A phenylalanine on a short stretch of helix marks the site we are looking at. Beside it run two strands with more hydrophobic side chains, one offering its backbone edge to a partner. The target is immunity protein 50 of a polymorphic toxin system from Bradyrhizobium, and we follow a ranked series of variants of a 63-residue minibinder against it. All structures and effects on binding here are computed rather than measured, so they may be mistaken.

Here is the target: MRELGSAESGNGPDEINWHDGVLVDLRFSGFEANEPEFTLVVDLYPNDDSSAVRRRYHCVGTGVTRFIMSGDIARLLKNRASGNIDLLRMEFTADTEILVACLFGGTLEVEARSFRLMESTT

And here is the starting binder: PNEPSLEEKIEILEELVKEVEKEDPGAKLSPEDRIMIYIVGLFSNGKLLKIDLEFFEYIAQFR

The predicted pose of the binder on its target:
């Protein structure tokens, strides 16, 4: 697993966007350390370039404070036809970071102290 | 639409856990398992599902 840098802040919009991704999995961890972590496993076009082949990333939120979902995410996870994420966006505030996924059939929003995007090499 | 109280979320989770335990007696369900059970089991037909710090803290006791 190779870590990419955090999303840029300060030189443009306080957000980064990816289009036409695939939601592969989501999970929580970190309860033994009493700090909930959230991982979204996604296949995204590198640099949001749809002419490339999607690569697998893990978007990991540490210090999760809020998880909001509408729609049947479990059904979306079972039906992973190509392109089930319309938009994946990371938003940055002074104290927290927010991951927003606009899916076909639902939305997902997770607020955490920080997020990082890590590319899977497999 | 009204968001369920913490007590209502706990009641929902525990009912879902009972169904899982009925199908798989002897399963030990981690906090991670319980969150996924809540997410998968809550049929959200356009409704909002929210897990906040106090619900995370409740779930954490099962570590």
């Amino acid at each position: 697993m190779r870590e990419l840098g955090s999303a840029e802040s300060g030189n443009g919009p306080d957000e980064i966007n990816w289009h036409d991704g695939v939601l592969v999995d989501l999970r929580f961890s970190g309860f033994e350390a009493n700090e909930p972590e959230f991982t979204l496993v996604v296949d995204l076009y590198p640099n949001d370039d749809s002419s490339a082949v999607r690569r697998r990333y893990h978007c990991v939120g540490t210090g999760v404070t809020r998880f909001i979902m509408s729609g049947d995410i479990a059904r979306l996870l079972k039906n992973r036809a190509s392109g089930n994420i319309d938009l994946l966006r990371m938003e940055f505030t002074a104290d927290t970071e927010i991951l927003v996924a606009c899916l076909f059939g639902g939305t997902l929003e997770v607020e955490a102290r920080s997020f990082r995007l890590m590319e899977s090499t497999t | 639409p009204n968001e369920p109280s913490l007590e209502e979320k706990i009641e929902i989770l525990e009912e879902l856990v009972k169904e899982v335990e009925k199908e798989d007696p002897g399963a030990k369900l981690s906090p991670e398992d319980r969150i996924m059970i809540y997410i998968v089991g809550l049929f959200s037909n356009g409704k909002l599902l929210k897990i906040d710090l106090e619900f995370f803290e409740y779930i954490a006791q099962f570590r």

At the start, the binder's second helix lies across target Leu26, Phe28, Phe31, Phe67 and Met69. Its strand pairs with the backbone of target Phe67 and Met69, and its third helix reaches target Phe28, Phe31 and Val64. Each round edits the running best and is compared with it.

## Round 1: K50E

We begin with K50E, and predicted affinity increases. Lys50, on the binder's strand, rests against target Ile68. Glutamate keeps that contact and adds a salt bridge to target Arg66. Replacing a like charge with an opposite one beside the arginine probably explains the gain, and we carry Glu50 forward.

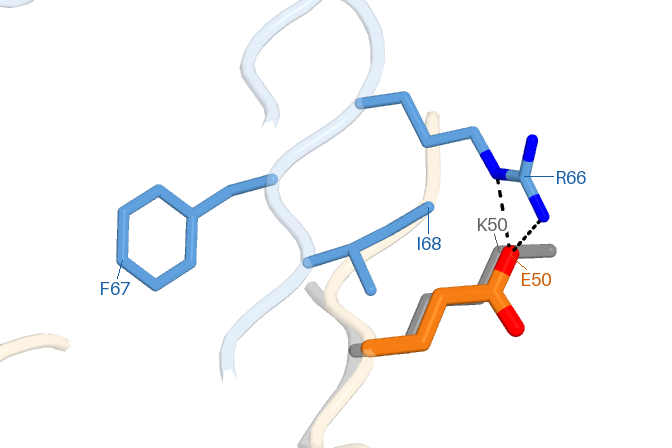
K50E beside target Arg66, Phe67 and Ile68, with the old side chain in gray, the new one in orange and target residues in blue. Only one of the repeated predictions is pictured each time, with dashes for its possible hydrogen bonds; the text goes by what most predictions agree on, which may be fewer bonds.

## Round 2: E32D

With E32D, predicted affinity is far lower. Glu32, in the binder's second helix, lies against target Phe28, Ser29 and Phe31 and hydrogen bonds to the backbone of Gly30 and Phe31. The aspartate variant cannot be placed reliably on the target. It has the same charge but is one methylene shorter, which suggests that reach matters. Glu32 stays.

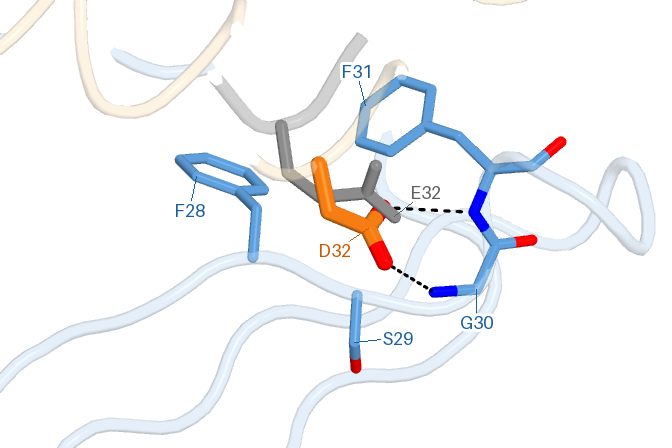
E32D with target Phe28, Ser29, Gly30 and Phe31.

## Round 3: L49V

L49V gives a better predicted binder. At this strand position, both residues touch target Phe67 and Met69 and share a backbone hydrogen bond with Met69. The differences appear elsewhere: binder Phe43 gains contact with target Met69, Ser70 and Gly71, while binder Leu48 leaves target Ile68. Valine suits a strand, and its smaller size may let the neighboring helix settle closer. Val49 joins the running best.

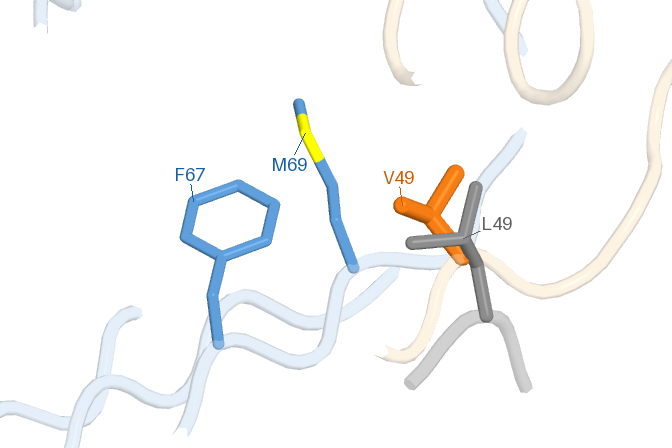
L49V against target Phe67 and Met69.

## Round 4: E32F

Next comes E32F, and predicted affinity decreases sharply. No trustworthy bound arrangement emerges. An aromatic ring might seem a natural partner for target Phe28 and Phe31, but it cannot accept the hydrogen bonds that glutamate takes from the target backbone. Taken with the aspartate result, this suggests a need for both length and a polar tip. We keep Glu32.

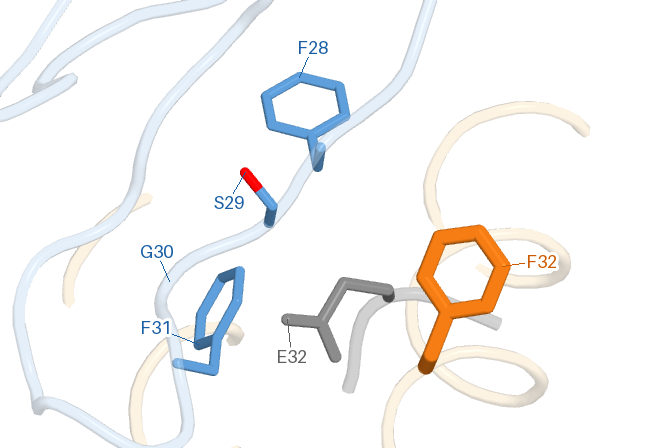
E32F, laid onto the earlier design's pose, near target Phe28, Ser29, Gly30 and Phe31.

## Round 5: A60W

A60W makes a poorer predicted binder. Ala60, in the binder's third helix, touches only target Phe31. Tryptophan spreads over target Gly30, Phe31, Asn34, Glu35 and Pro36 and hydrogen bonds to the Gly30 backbone. Meanwhile, binder Glu32 loses its own bond to Gly30. The large ring may disturb an arrangement that already fits, so a wider footprint need not help. Ala60 remains.

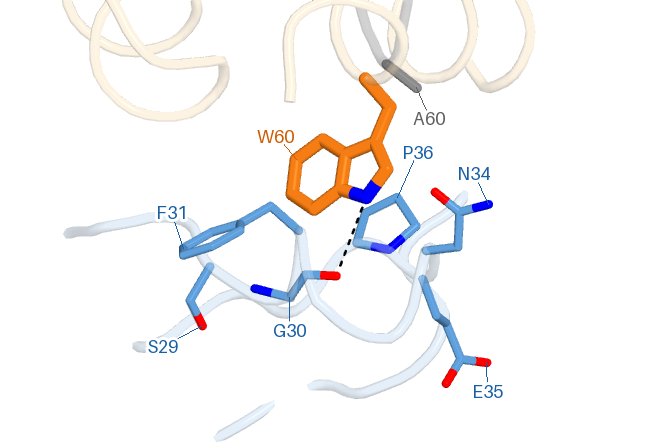
A60W among target Gly30, Phe31, Asn34, Glu35 and Pro36.

## Round 6: F56L

After F56L, predicted affinity is about the same. From the third helix, binder Phe56 reaches target Phe28, Phe31, Val64, Thr65 and Arg66. Leucine retains only Val64 and Thr65. The contacts do not explain why leaving both aromatic partners costs so little. The running best keeps Phe56.

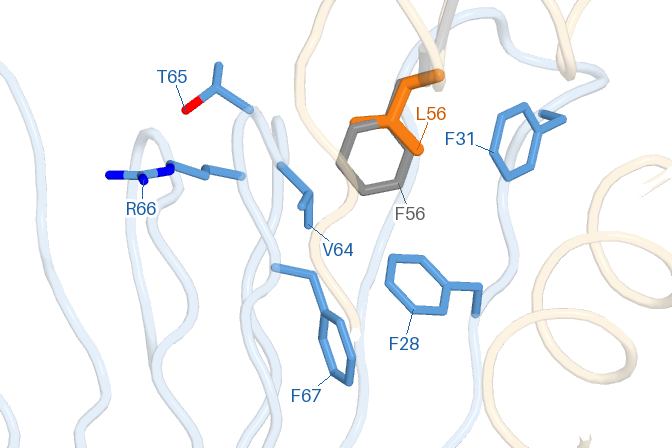
F56L with target Phe28, Phe31 and Val64 through Phe67.

## Round 7: F43L+I59L

For F43L+I59L, predicted affinity is higher. In the binder's second helix, Phe43 touches target Met69, Ser70, Gly71, Ile73 and Leu76, while leucine keeps Met69, Ser70 and Ile73. In the third helix, Ile59 has no steady partner, and Leu59 just grazes target Phe31. Binder Phe56 also trades target Arg66 for Pro36, and binder Glu32 loses its bond to target Gly30, so that bond appears dispensable. The leucines may fit more comfortably, but we cannot credit either alone. Both go forward.

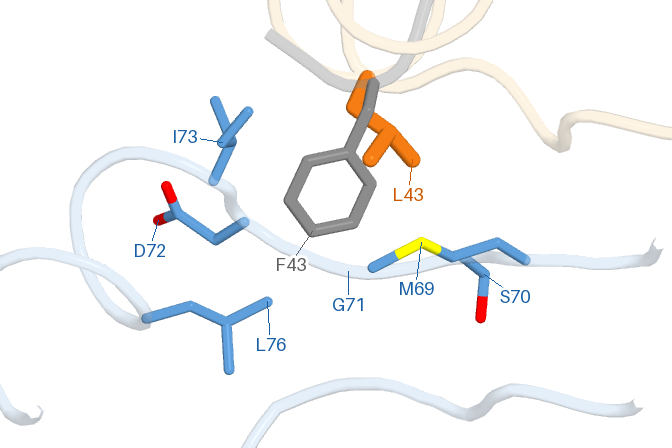
F43L near target Met69, Ser70, Gly71, Ile73 and Leu76.

## Round 8: V49L+I51F

Predicted affinity decreases greatly with V49L+I51F. Both strand positions keep their backbone hydrogen bonds, and Leu49 touches the same residues as valine. Phe51 adds target Phe28 to the Phe67 contact that isoleucine makes, and binder Leu53 gains contact with target Thr65. These contacts offer no clear reason for the drop, though enlarging two side chains on the same face of the strand could crowd the interface. Neither edit is kept.

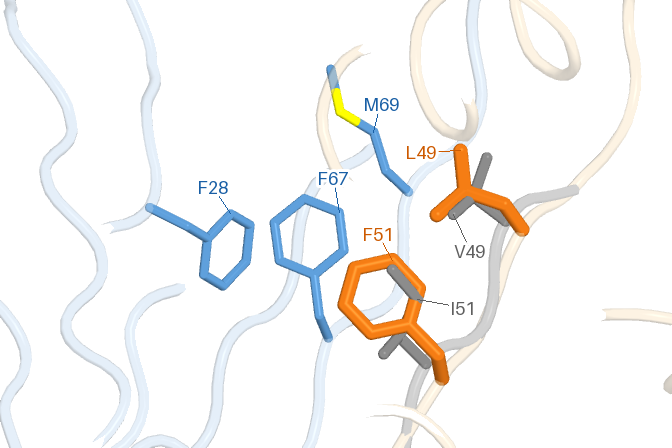
V49L+I51F facing target Phe28, Phe67 and Met69.

## Round 9: V40L+R63M

V40L+R63M leaves predicted affinity essentially unchanged. In the second helix, Leu40 makes fuller contact with target Ile73, which valine only brushes. At the binder's end, Met63 keeps target Phe31 and adds the target's Glu32, but gives up arginine's hydrogen bond to target Asn34. The binder's own Glu32 also loses target Phe28. Gains and losses may cancel, and we retain Val40 and Arg63.

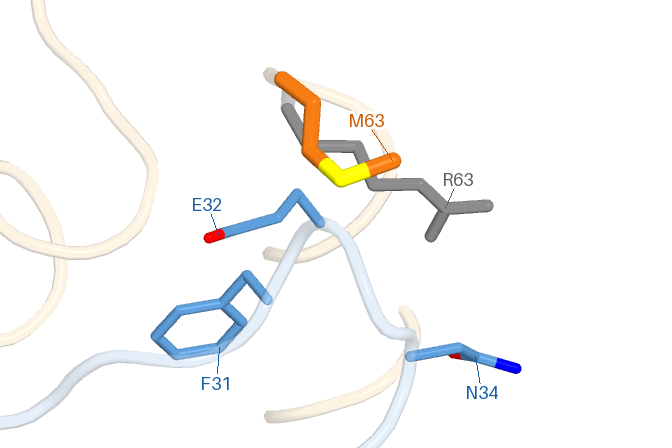
R63M beside target Phe31, Glu32 and Asn34.

## Round 10: E3D+V49L

The E3D+V49L variant is a poorer predicted binder. Glu3, in the binder's opening loop, makes a faint contact with target Arg66, whereas the shorter aspartate has no lasting partner. Leu49 reproduces valine's contacts with target Phe67 and Met69. Withdrawing an acid from the arginine might contribute, but the contact is marginal and the edits come together. Both are set aside.

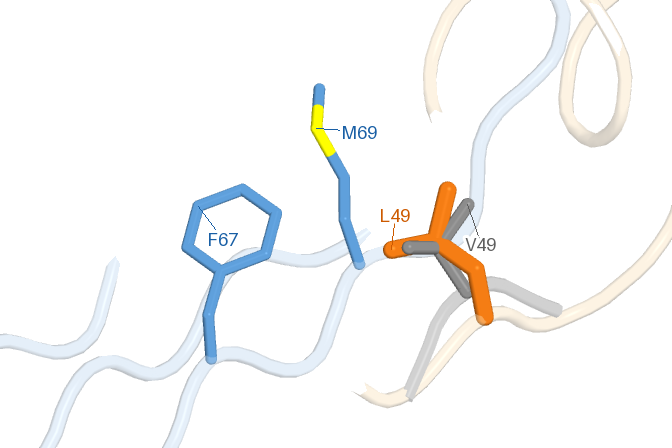
V49L next to target Phe67 and Met69.

## Round 11: V49A+D52I

With V49A+D52I, predicted affinity is much lower, and the binder has no dependable position on the target. Both edits sit on its strand. Alanine removes much of the side chain that meets target Phe67 and Met69, and isoleucine replaces a charged aspartate that only skims target Thr65. Either could unsettle the strand, so the cause stays open. The running best stands.

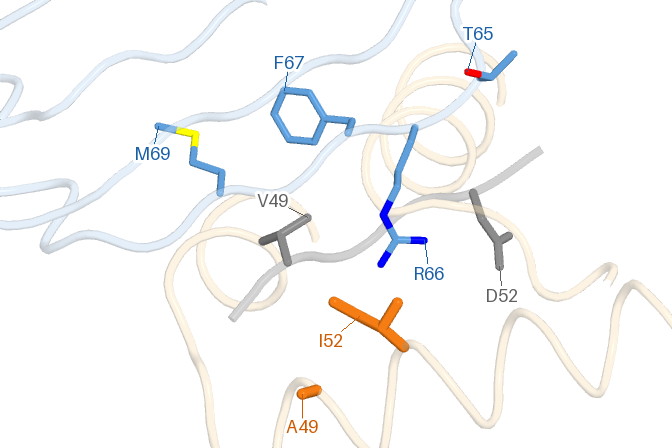
V49A+D52I, laid onto the earlier design's pose, along target Thr65, Arg66, Phe67 and Met69.

## Round 12: E3F+L53T

Now we take E3F+L53T, and predicted affinity increases. Binder Phe3 rests on target Ile68, replacing glutamate's glancing contact with Arg66. At the start of the third helix, Thr53 preserves leucine's backbone bond with target Thr65 and adds a side-chain hydrogen bond to that residue's backbone. Binder Glu50 also settles against target Arg66. The hydrophobic cover and the new hydroxyl could each help secure the strand pairing, and we carry both forward without separating their effects.

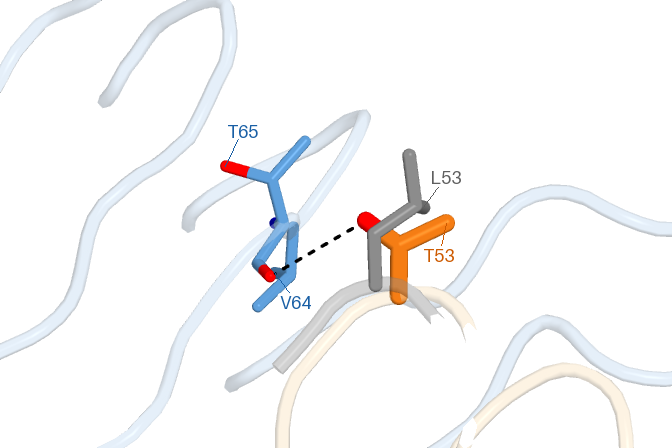
L53T beside target Val64 and Thr65.

## Round 13: L48I+I51K

L48I+I51K yields a far poorer predicted binder, with no credible placement on the target. In the running best, loop residue Leu48 touches target Ser70, and Ile51 both lies against target Phe67 and pairs with its backbone. Burying a lysine charge by that ring is a plausible cause, although the altered branching at binder position 48 may contribute. We keep neither.

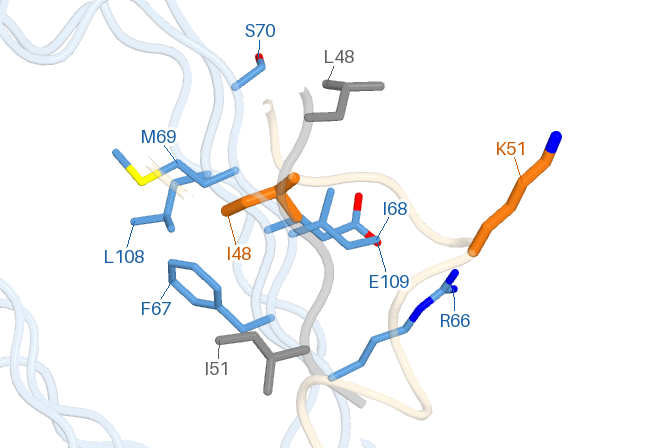
L48I+I51K, laid onto the earlier design's pose, with target Arg66 through Ser70.

## Round 14: L48E

Predicted affinity holds roughly steady with L48E. Glutamate keeps leucine's contact with target Ser70 and adds Ile68, while binder Val49 loses its side-chain contact with target Met69. This loop position seems to tolerate a charge, perhaps because water can still reach it. With no clear gain, Leu48 stays.

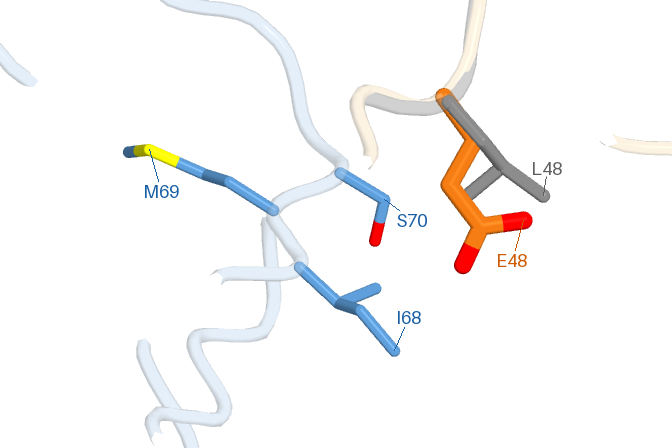
L48E near target Ile68, Met69 and Ser70.

## Round 15: L59R

On making L59R, we see predicted affinity decrease steeply. Arginine lies more fully against target Phe31 than leucine does, but the whole binder shifts. Its Phe3 leaves target Ile68, its Leu48 leaves Ser70, and its Glu50 no longer nestles against Arg66. Accommodating a long, charged side chain in the third helix apparently costs contacts across the site. Leu59 remains.

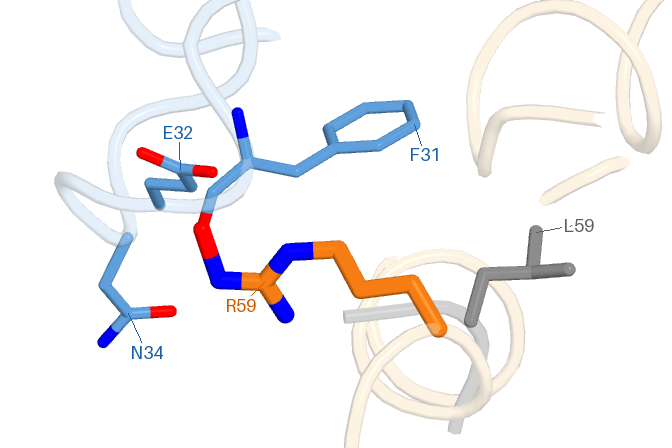
L59R with target Phe31, Glu32 and Asn34.

## Round 16: I39F+E50W

For I39F+E50W, predicted affinity is far lower. Binder Ile39, in the second helix, touches target Phe67, and phenylalanine adds Leu26 and Met69. Trp50 still meets target Arg66 and Ile68 but cannot form the salt bridge. Elsewhere, binder Met36 gains target Phe28 and Leu59 gains Phe31, while binder Phe3 loses target Ile68 and the Val49 side chain loses Met69. The missing charge pair, crowding by the new rings, or both could be responsible. Neither edit goes forward.

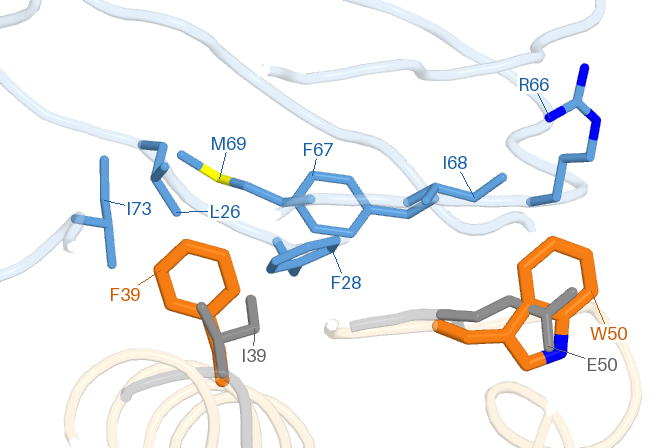
I39F+E50W among target Leu26, Phe28, Arg66, Phe67, Ile68 and Met69.

## Round 17: V49L

V49L on its own leaves predicted affinity about level. Leucine retains the contacts with target Phe67 and Met69, including the backbone bond, and binder Leu43 gains target Gly71. Valine's advantage in round 3 thus seems to depend on its surroundings, which there include binder Phe43. This also cautions us against blaming Leu49 alone for rounds 8 and 10. We stay with Val49.

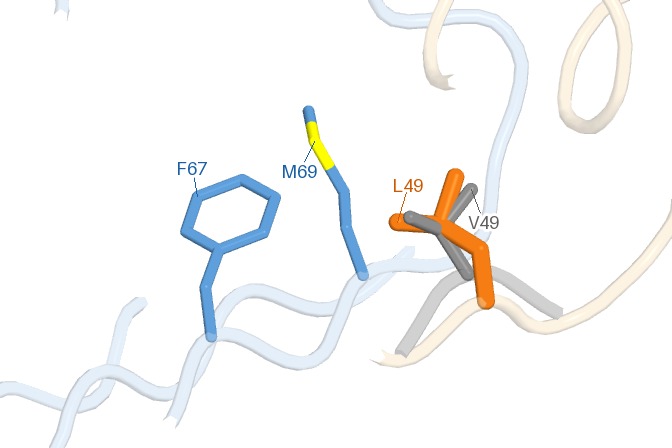
V49L with target Phe67 and Met69.

## Round 18: T53S

T53S gives a comparable predicted binder. Serine makes the same backbone and side-chain hydrogen bonds to the backbone of target Thr65. Both residues carry a hydroxyl, and threonine's extra methyl group appears to add little. Thr53 is retained.

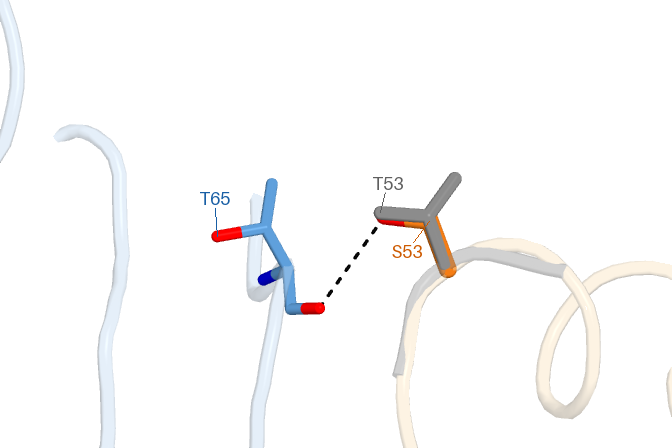
T53S beside target Thr65.

## The design and the site

The overall best is the design from round 12, carrying E3F+F43L+L49V+K50E+L53T+I59L. Its predicted affinity is far higher than that of the start, and its interface is modelled with confidence.

Here is its sequence: PNFPSLEEKIEILEELVKEVEKEDPGAKLSPEDRIMIYIVGLLSNGKLVEIDTEFFEYLAQFR

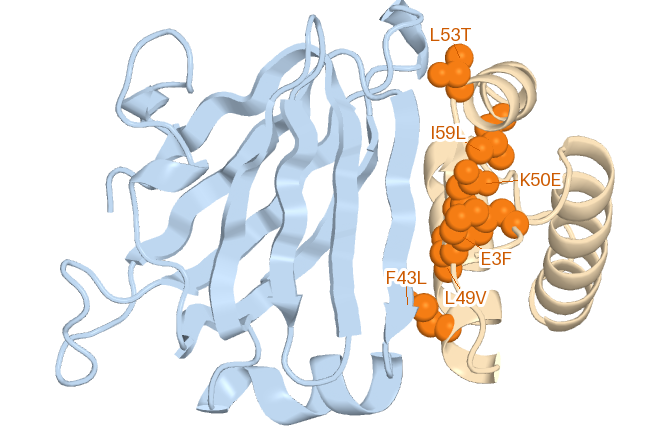
The final complex, with the target in pale blue, the binder in pale orange and side chains that differ from the start as orange spheres.

So what does this target want? The predictions favor a binder strand that pairs with target Phe67 and Met69 through medium-sized hydrophobic residues: valine at 49, or leucine in some settings, and isoleucine at 51. Between them, they favor glutamate at 50, opposite target Arg66. Threonine or serine at binder position 53 bonds to target Thr65, and Phe3 covers target Ile68, though the gain from Phe3 and Thr53 is seen only jointly, as is that from Leu43 and Leu59.

Around target Phe31, the predictions favor a full-length glutamate at binder position 32, leucine over arginine at 59 and alanine over tryptophan at 60. Binder Pro31, Ile35, Met36, Ile39, Leu43 and Phe56 supply the hydrophobic face, with leucine tolerated at 56.

They weigh against shortening binder Glu32 or making it aromatic. On the less certain evidence of paired edits, they also disfavor alanine at 49, lysine or phenylalanine at 51, and large rings at 39 and 50. On this surface, higher predicted affinity seems to come from matching size, charge and backbone hydrogen bonds more than from touching extra residues.